Interviewer: A loop phenylalanine, side by side with a tryptophan, marks this site on the bacterial very short patch repair endonuclease. The target's sequence is: MADVHSKETRSYNMSRIRSKDTKPELLVRKFLHKNGFRYRLHVKDMPGKPDIVLPKYKTVIFIHGCFWHGHEGCKKAALPETRREWWETKINYNNKNDVNVEALLKAAGWNIITIWQCDMKKSLLENTFNNLLENLRQIS

The starting minibinder is: MSKLLKRMLKNAKNEEELDEFVEREMMDVELSQALVDQGESLKEIIKIIAIEYADFYDDDDDD

In silico complex, binder last:
Amino acid sequence: MADVHSKETRSYNMSRIRSKDTKPELLVRKFLHKNGFRYRLHVKDMPGKPDIVLPKYKTVIFIHGCFWHGHEGCKKAALPETRREWWETKINYNNKNDVNVEALLKAAGWNIITIWQCDMKKSLLENTFNNLLENLRQIS
Amino acid sequence: MSKLLKRMLKNAKNEEELDEFVEREMMDVELSQALVDQGESLKEIIKIIAIEYADFYDDDDDD
């Protein structure tokens, strides 16, 4: 066994970008498919690279992790004690980027649905998905 | 302590095992990498990730 693999090899594997296929994203995609919605994934030319795009409804869906996107009022968004100032700056930057992305998408005529991962826990999932359907029906 | 937190502490004992765990379990690779790059302790990284994702894994049998 060769023990010469380096951080470079590990970094290359991480750079293949697997963040688009998370468990929460699969749950939403399965729900949409089961309910007859056609969607597209990995649309590169859109601001913010939305997780899910529904062209028929001129709608994008973002599925936000609560820590990474700074979900206001959510205990899952609590920052580490170590390097707290760095994390505050990083999460504030992400929030500013999210606001800018939403403004660009709205200016281009897109409806935006955001699903926070904390709202996908088992006890809330049915309500979250019913709200998703209700939002989509109101658009169409 | 969530079942996911217990599993991660048992199965992700270094950065390489953490990366493999995160990718295998379909968690946010970008979040994991940012935490590693900032030099957070492995224990703190696992805590943050487990809190974020426990709701998707806590009702699995822990076998």

How do they meet?

Designer: The binder's Leu31 and Ile48 lie against that phenylalanine, the target's Phe67. All structures and changes in binding here come from computation, and none from measurement. Edits are always in the binder, and residues with three-letter names are the target's unless I say otherwise. Each round is built on and compared with the reference, the best design so far.

Interviewer: Round one changes glutamate 44 to aspartate and tyrosine 57 to leucine. What happens?

Designer: The glutamate rests on Pro80 and the tyrosine on Lys23. The result is a large predicted loss, with no reliable placement of the binder. Both replacements are shorter and may fall short of their partners.

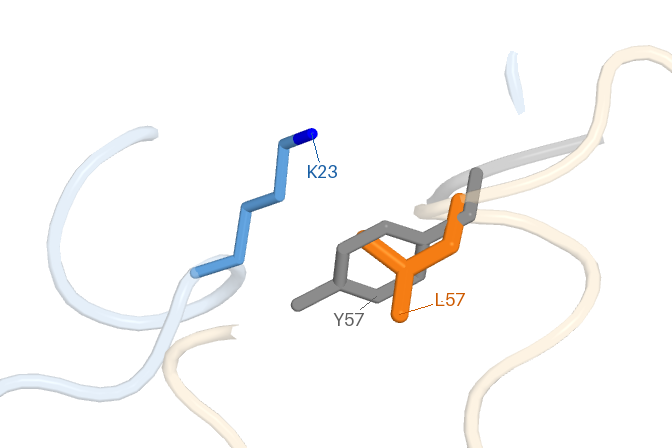
Tyrosine 57 to leucine beside Lys23, with the old side chain gray, the new one orange and target residues blue. In every panel, a dashed line is a polar contact in that particular model; the discussion ignores those that don't recur across predictions.

Interviewer: What about methionine 26 to isoleucine with isoleucine 48 to histidine?

Designer: The methionine touches Asp21, Thr22 and Leu26 and shares a backbone hydrogen bond with Lys23, while the isoleucine contacts Phe67 and Pro80. Predicted affinity is far lower, and the new contacts are uncertain. Polar histidine may suit that nonpolar patch poorly.

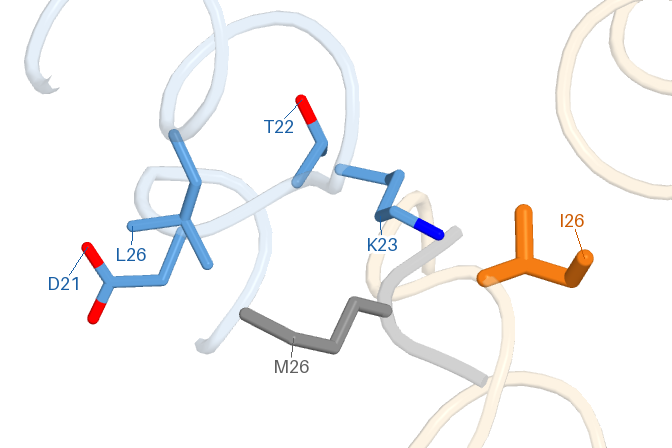
Methionine 26 to isoleucine, overlaid on the reference pose near Asp21, Thr22, Lys23 and Leu26.

Interviewer: And alanine 34 to methionine, glutamate 40 to glutamine and glutamate 52 to aspartate?

Designer: The alanine touches Trp68, and glutamate 40 hydrogen-bonds to Thr82 and Trp87. Glutamate 52 bonds to Gln117 and the backbone of Cys66 and Phe67. This variant is predicted to bind far worse, without a dependable pose. Aspartate keeps the charge but may not reach that backbone, though the edits cannot be separated.

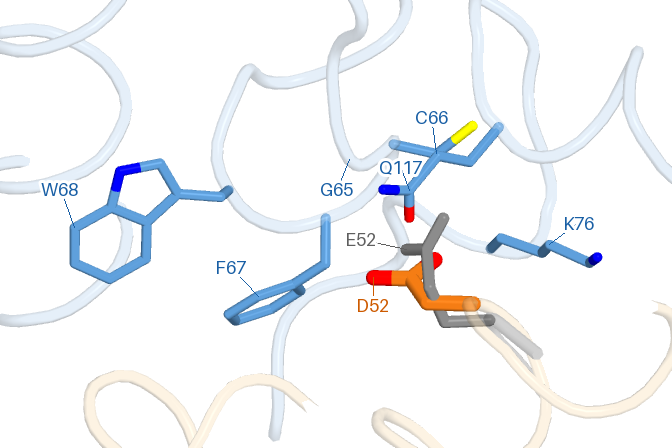
Glutamate 52 to aspartate near Cys66, Phe67 and Gln117.

Interviewer: Round four takes methionine 26 to valine, glutamate 40 to tyrosine and isoleucine 48 to phenylalanine.

Designer: The methionine sits by Thr22, and the other two both touch Pro80. The set is predicted to destabilize the complex severely, leaving its geometry unclear. Two new rings might crowd the surface around that proline.

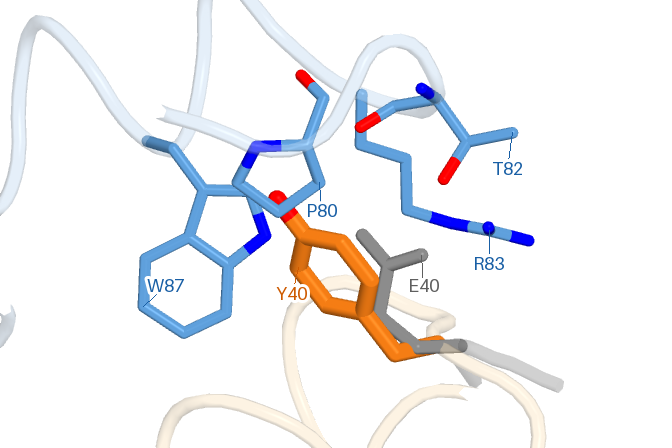
Glutamate 40 to tyrosine, overlaid on the reference pose near Pro80, Thr82, Arg83 and Trp87.

Interviewer: How do glutamate 44 to valine and tyrosine 53 to tryptophan fare?

Designer: Each original leans on a proline, Pro80 and Pro24 respectively. The predicted loss is large, and no trustworthy arrangement emerges. Valine may weaken the binder's helix, or tryptophan may be too bulky.

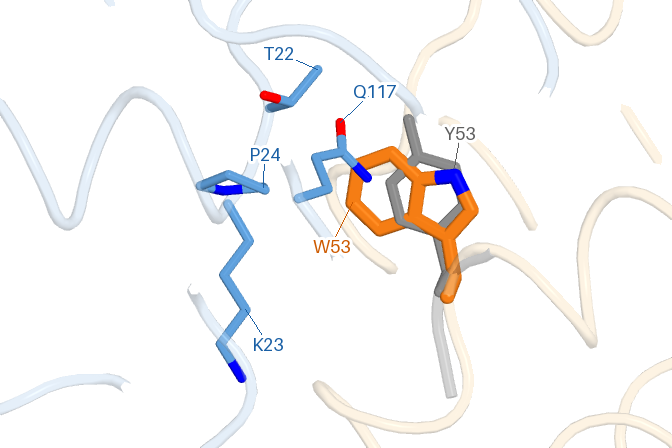
Tyrosine 53 to tryptophan near Pro24 and Gln117.

Interviewer: Next come aspartate 28 to glutamate, glutamate 44 to glutamine and phenylalanine 56 to tyrosine.

Designer: The aspartate grazes Thr22 and Trp68, the glutamate meets Pro80, and the phenylalanine nestles among Lys23, Pro24, Gln117 and Met120. Predicted affinity is much lower, with the binder's position unresolved. Possibly the added hydroxyl is hard to bury in that pocket.

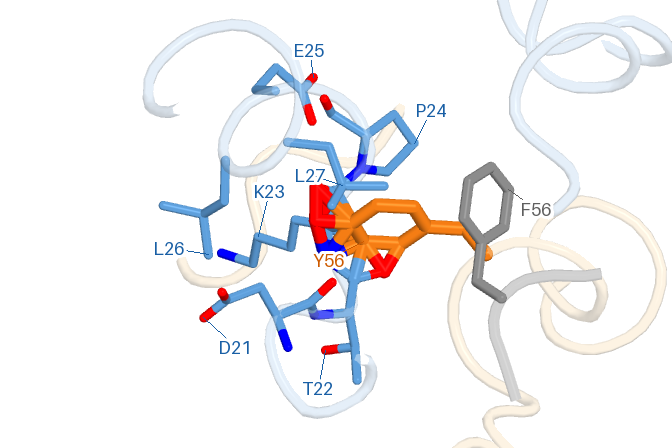
Phenylalanine 56 to tyrosine near Lys23, Pro24 and Leu27.

Interviewer: What follows from methionine 26 to phenylalanine and glutamate 30 to methionine?

Designer: The original methionine lies along Asp21, Thr22 and Leu26, while the glutamate only brushes Ser19 and Trp68. The pair is predicted to bind far worse. No firm contacts explain this, though a rigid ring may not fit where a flexible chain does.

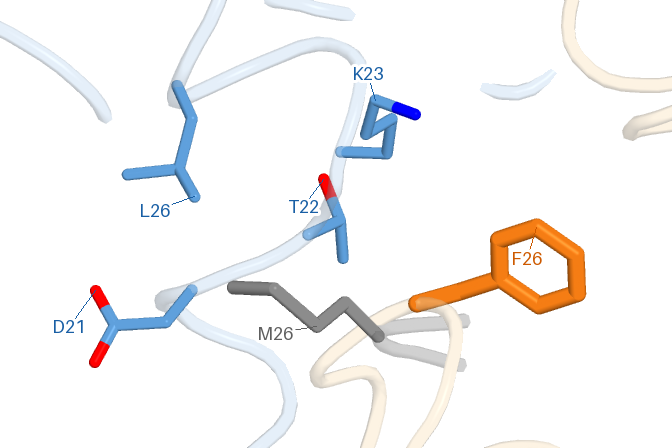
Methionine 26 to phenylalanine, overlaid on the reference pose near Asp21, Thr22 and Leu26.

Interviewer: Round eight has glutamate 23 to alanine, glutamine 38 to glutamate and glutamate 40 to tyrosine.

Designer: Glutamate 23 forms a salt bridge with Arg18, the glutamine lies against Trp86 and Trp87, and glutamate 40 bonds to Thr82 and Trp87. This is a predicted loss. Alanine gives up the bridge, and the new glutamate keeps Trp86 but leaves Trp87. Tyrosine touches Arg83 and bonds to Trp87 but not Thr82, while the binder's Glu44 leaves Pro80. Those losses probably outweigh the ring's added packing.

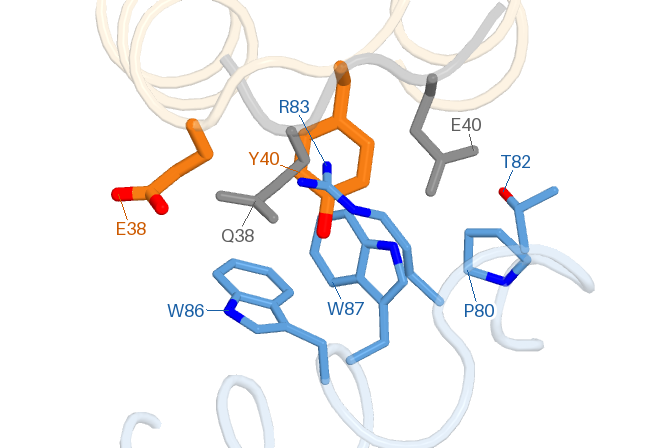
Glutamate 40 to tyrosine and glutamine 38 to glutamate near Thr82, Arg83, Trp86 and Trp87.

Interviewer: And glutamate 23 to phenylalanine with glutamate 52 to leucine?

Designer: The first pairs with Arg18, and the second bonds to the backbone of Cys66 and Phe67. Replacing both is predicted to destabilize the complex greatly, and no credible pose remains. Leucine's side chain cannot accept hydrogen bonds, which is a plausible cause.

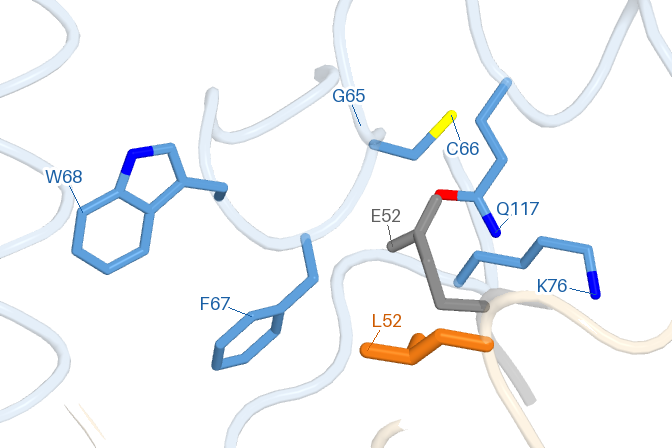
Glutamate 52 to leucine near Gly65, Cys66, Phe67 and Gln117.

Interviewer: What of aspartate 28 to methionine, glutamine 33 to methionine and phenylalanine 56 to valine?

Designer: The aspartate skims Thr22 and Trp68, the glutamine has no lasting partner, and the phenylalanine sits between Pro24 and Met120. A heavy predicted loss follows, with the contacts undetermined. Valine probably leaves much of the ring's space empty.

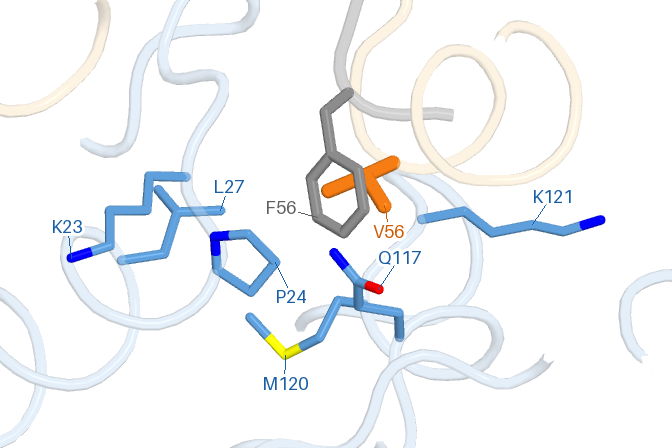
Phenylalanine 56 to valine near Pro24, Gln117 and Met120.

Interviewer: Round eleven changes leucine 31 to phenylalanine, isoleucine 48 to valine and tyrosine 53 to glutamine.

Designer: The leucine covers Phe67 and Trp68, the isoleucine Phe67 and Pro80, and the tyrosine Pro24. Predicted affinity is far lower, and the binder cannot be placed securely. Reshaping both contacts with Phe67 while removing a ring from Pro24 may spoil the fit.

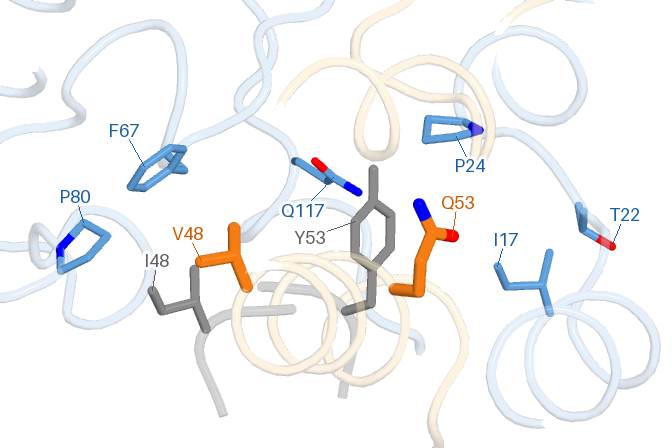
Isoleucine 48 to valine and tyrosine 53 to glutamine near Pro24, Phe67 and Pro80.

Interviewer: What if tyrosine 53 to glutamine comes with methionine 26 to asparagine?

Designer: The originals touch neighboring spots, at Pro24 and around Thr22. This version is predicted to bind much worse, with no clear pose. Smaller polar side chains may sacrifice useful nonpolar packing.

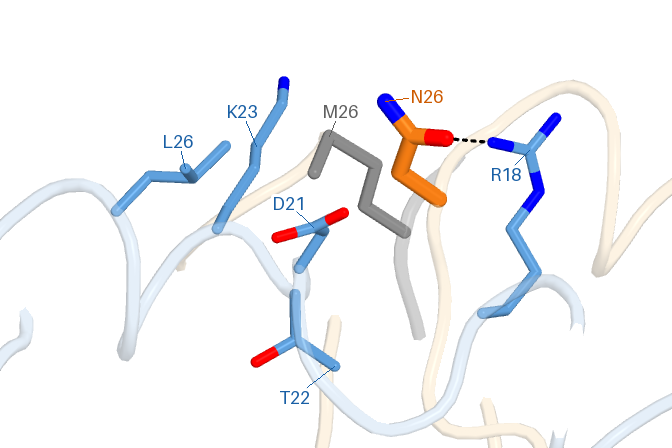
Methionine 26 to asparagine near Asp21, Thr22, Lys23 and Leu26.

Interviewer: Next are glutamate 30 to arginine and isoleucine 51 to leucine.

Designer: The glutamate hardly reaches Ser19 and Trp68, while the isoleucine rests on Lys76 and bonds to it through its backbone. The pair gives a predicted gain and becomes the reference. Arginine lies against Trp68, and leucine keeps Lys76 while adding Lys75. The binder's Ala34 gains Trp87, although its Glu23 loses Arg18 and its Met26 loses Asp21. A positive group beside an aromatic ring may help, as may broader packing on the lysines, but neither edit is isolated.

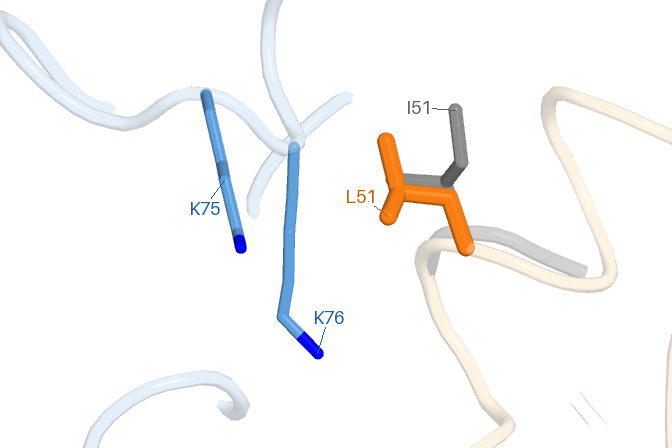
Isoleucine 51 to leucine beside Lys75 and Lys76.

Interviewer: From there, how about leucine 51 to phenylalanine and glutamate 52 to isoleucine?

Designer: The leucine spans both lysines, and the glutamate bonds to Cys66, Phe67 and Gln117. Predicted affinity is sharply lower. Phenylalanine retains the lysine contacts. Isoleucine touches Phe67 and makes a backbone bond to Gln117, but the bonds to Cys66 and Phe67 vanish. The binder's Ile48 also leaves Phe67, and its Tyr53 leaves Pro24. The missing carboxylate seems the likelier cause.

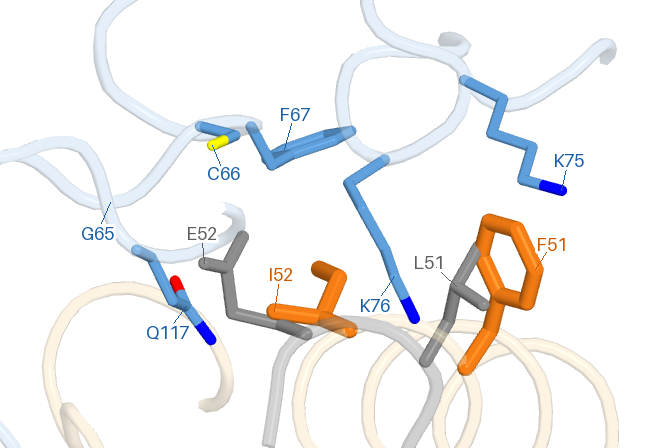
Glutamate 52 to isoleucine and leucine 51 to phenylalanine near Cys66, Phe67, Lys75 and Lys76.

Interviewer: And glutamate 40 to arginine with glutamate 52 to histidine?

Designer: These acids make hydrogen bonds around Thr82 and Cys66 respectively. The predicted loss is severe, and the arrangement is uncertain. Arginine's side chain donates hydrogen bonds instead of accepting them, and histidine probably cannot reproduce a carboxylate's geometry.

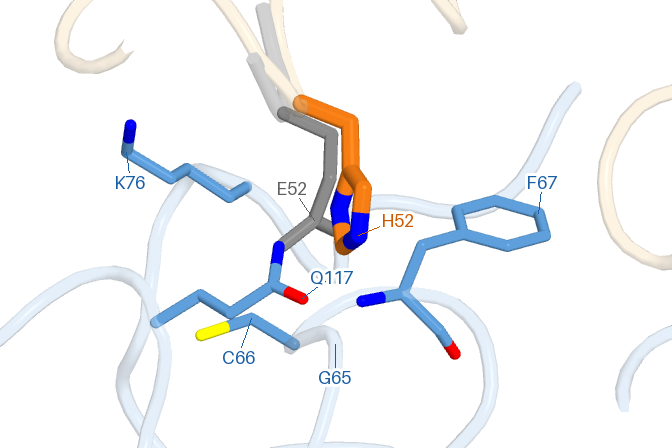
Glutamate 52 to histidine, overlaid on the reference pose near Cys66, Phe67 and Gln117.

Interviewer: Round sixteen combines methionine 26 to isoleucine, glutamine 38 to asparagine and isoleucine 48 to phenylalanine.

Designer: The methionine touches Thr22 and Leu26, the glutamine Trp86 and Trp87, and the isoleucine Phe67 and Pro80. Together the edits are predicted to destabilize the complex strongly, with no reliable contacts to inspect. Asparagine may miss the tryptophans, or phenylalanine may crowd Phe67.

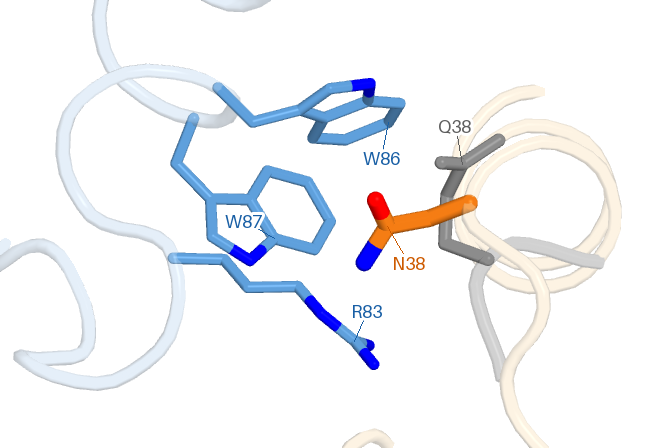
Glutamine 38 to asparagine near Arg83, Trp86 and Trp87.

Interviewer: What about aspartate 28 to threonine, arginine 30 to tyrosine and phenylalanine 56 to methionine?

Designer: The aspartate grazes Thr22, the arginine lies on Trp68, and the phenylalanine contacts Pro24, Leu27, Gln117 and Met120. The variant is predicted to bind far worse, and its pose is doubtful. Losing either the charge beside Trp68 or the pocket's ring could be responsible.

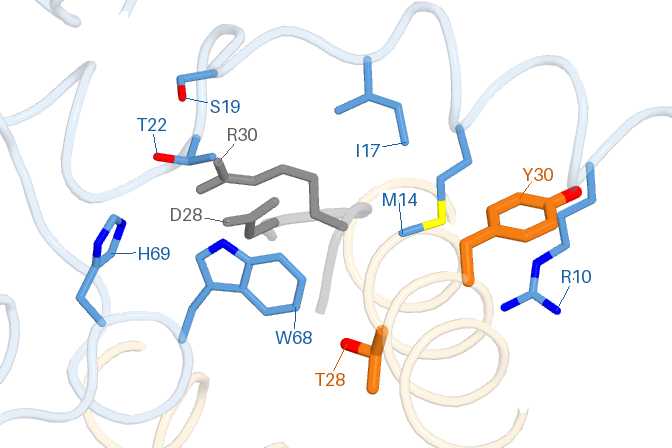
Arginine 30 to tyrosine and aspartate 28 to threonine, overlaid on the reference pose near Ser19, Thr22 and Trp68.

Interviewer: Round eighteen has methionine 26 to isoleucine, glutamine 33 to tyrosine and glutamate 40 to asparagine.

Designer: The methionine touches Thr22 and Leu26, the glutamine now meets Met14, and the glutamate bonds to Thr82 and Trp87. Predicted affinity is far higher, making this the reference. Tyrosine spreads across Arg10, Asn13 and Met14. Asparagine keeps the Trp87 bond and bonds to Thr82's backbone. Isoleucine only brushes Thr22, but the binder's Met27 takes over Asp21 and Thr22. Its Val29 gains a backbone bond to Ser19, while its Asp59 loses a salt bridge with Lys122. The tyrosine's coverage and the asparagine's fit may both contribute. The same isoleucine appears in two large predicted losses, so its accompanying edits seem to matter.

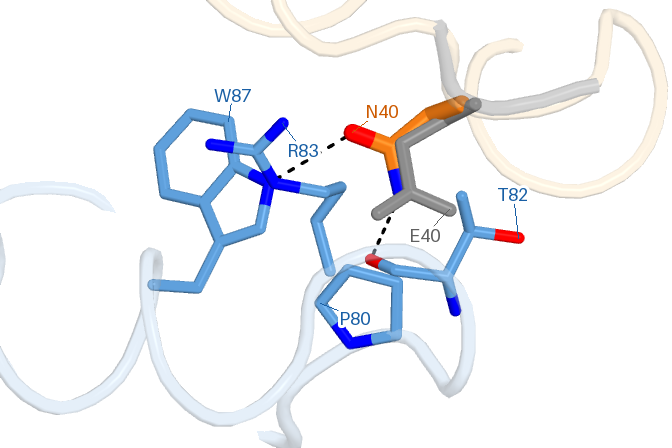
Glutamate 40 to asparagine near Pro80, Thr82, Arg83 and Trp87.

Interviewer: And methionine 27 to arginine, arginine 30 to alanine and glutamate 52 to valine?

Designer: The methionine covers Asp21 and Thr22, the arginine contacts Trp68 and Ser19, and the glutamate still bonds to Cys66, Phe67 and Gln117. The outcome is a large predicted loss without a convincing pose. Alanine probably cannot reach Trp68, and valine lacks the acid's hydrogen-bonding atoms.

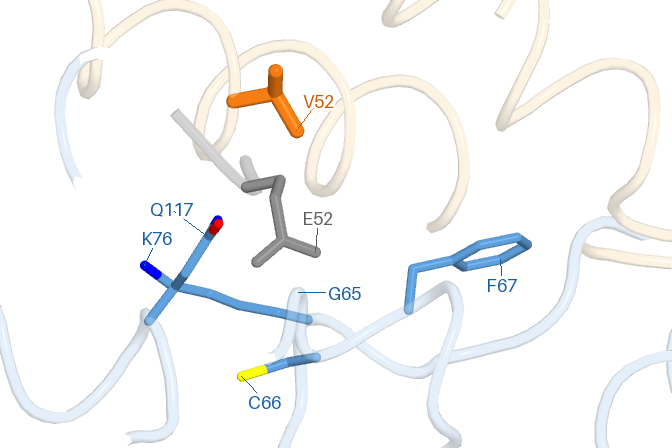
Glutamate 52 to valine, overlaid on the reference pose near Cys66, Phe67 and Gln117.

Interviewer: Which design comes out best?

Designer: The one from round eighteen, which is predicted to bind far better than the start. It carries methionine 26 to isoleucine, glutamate 30 to arginine, glutamine 33 to tyrosine, glutamate 40 to asparagine and isoleucine 51 to leucine. Its sequence is: MSKLLKRMLKNAKNEEELDEFVEREIMDVRLSYALVDQGNSLKEIIKIIALEYADFYDDDDDD

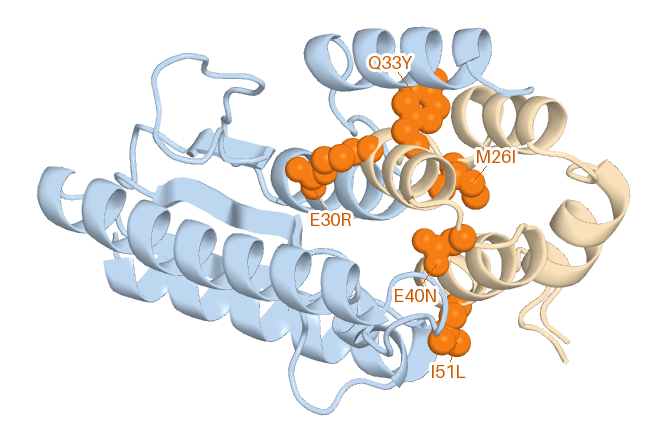
The final complex, with the target pale blue, the binder pale orange and side chains that differ from the start as orange spheres.

Interviewer: What does this target want from a binder?

Designer: The predictions favor glutamate at binder position 52, bonding to Gln117 and the backbone of Cys66 and Phe67. Around it they favor leucine 31 and isoleucine 48 against Phe67, with tyrosine 53 and phenylalanine 56 by Pro24. Every variant altering one of these shows a large predicted loss, though always alongside other edits.

Farther out, they favor the binder's arginine 30 on Trp68 together with leucine 51 along Lys75 and Lys76. They also favor tyrosine 33 across Arg10, Asn13 and Met14, combined with isoleucine 26 and a short polar asparagine 40 by Thr82 and Trp87. They argue against shortening or removing the acid at 52, adding bulk or polarity at 48, and replacing the rings at 53 and 56.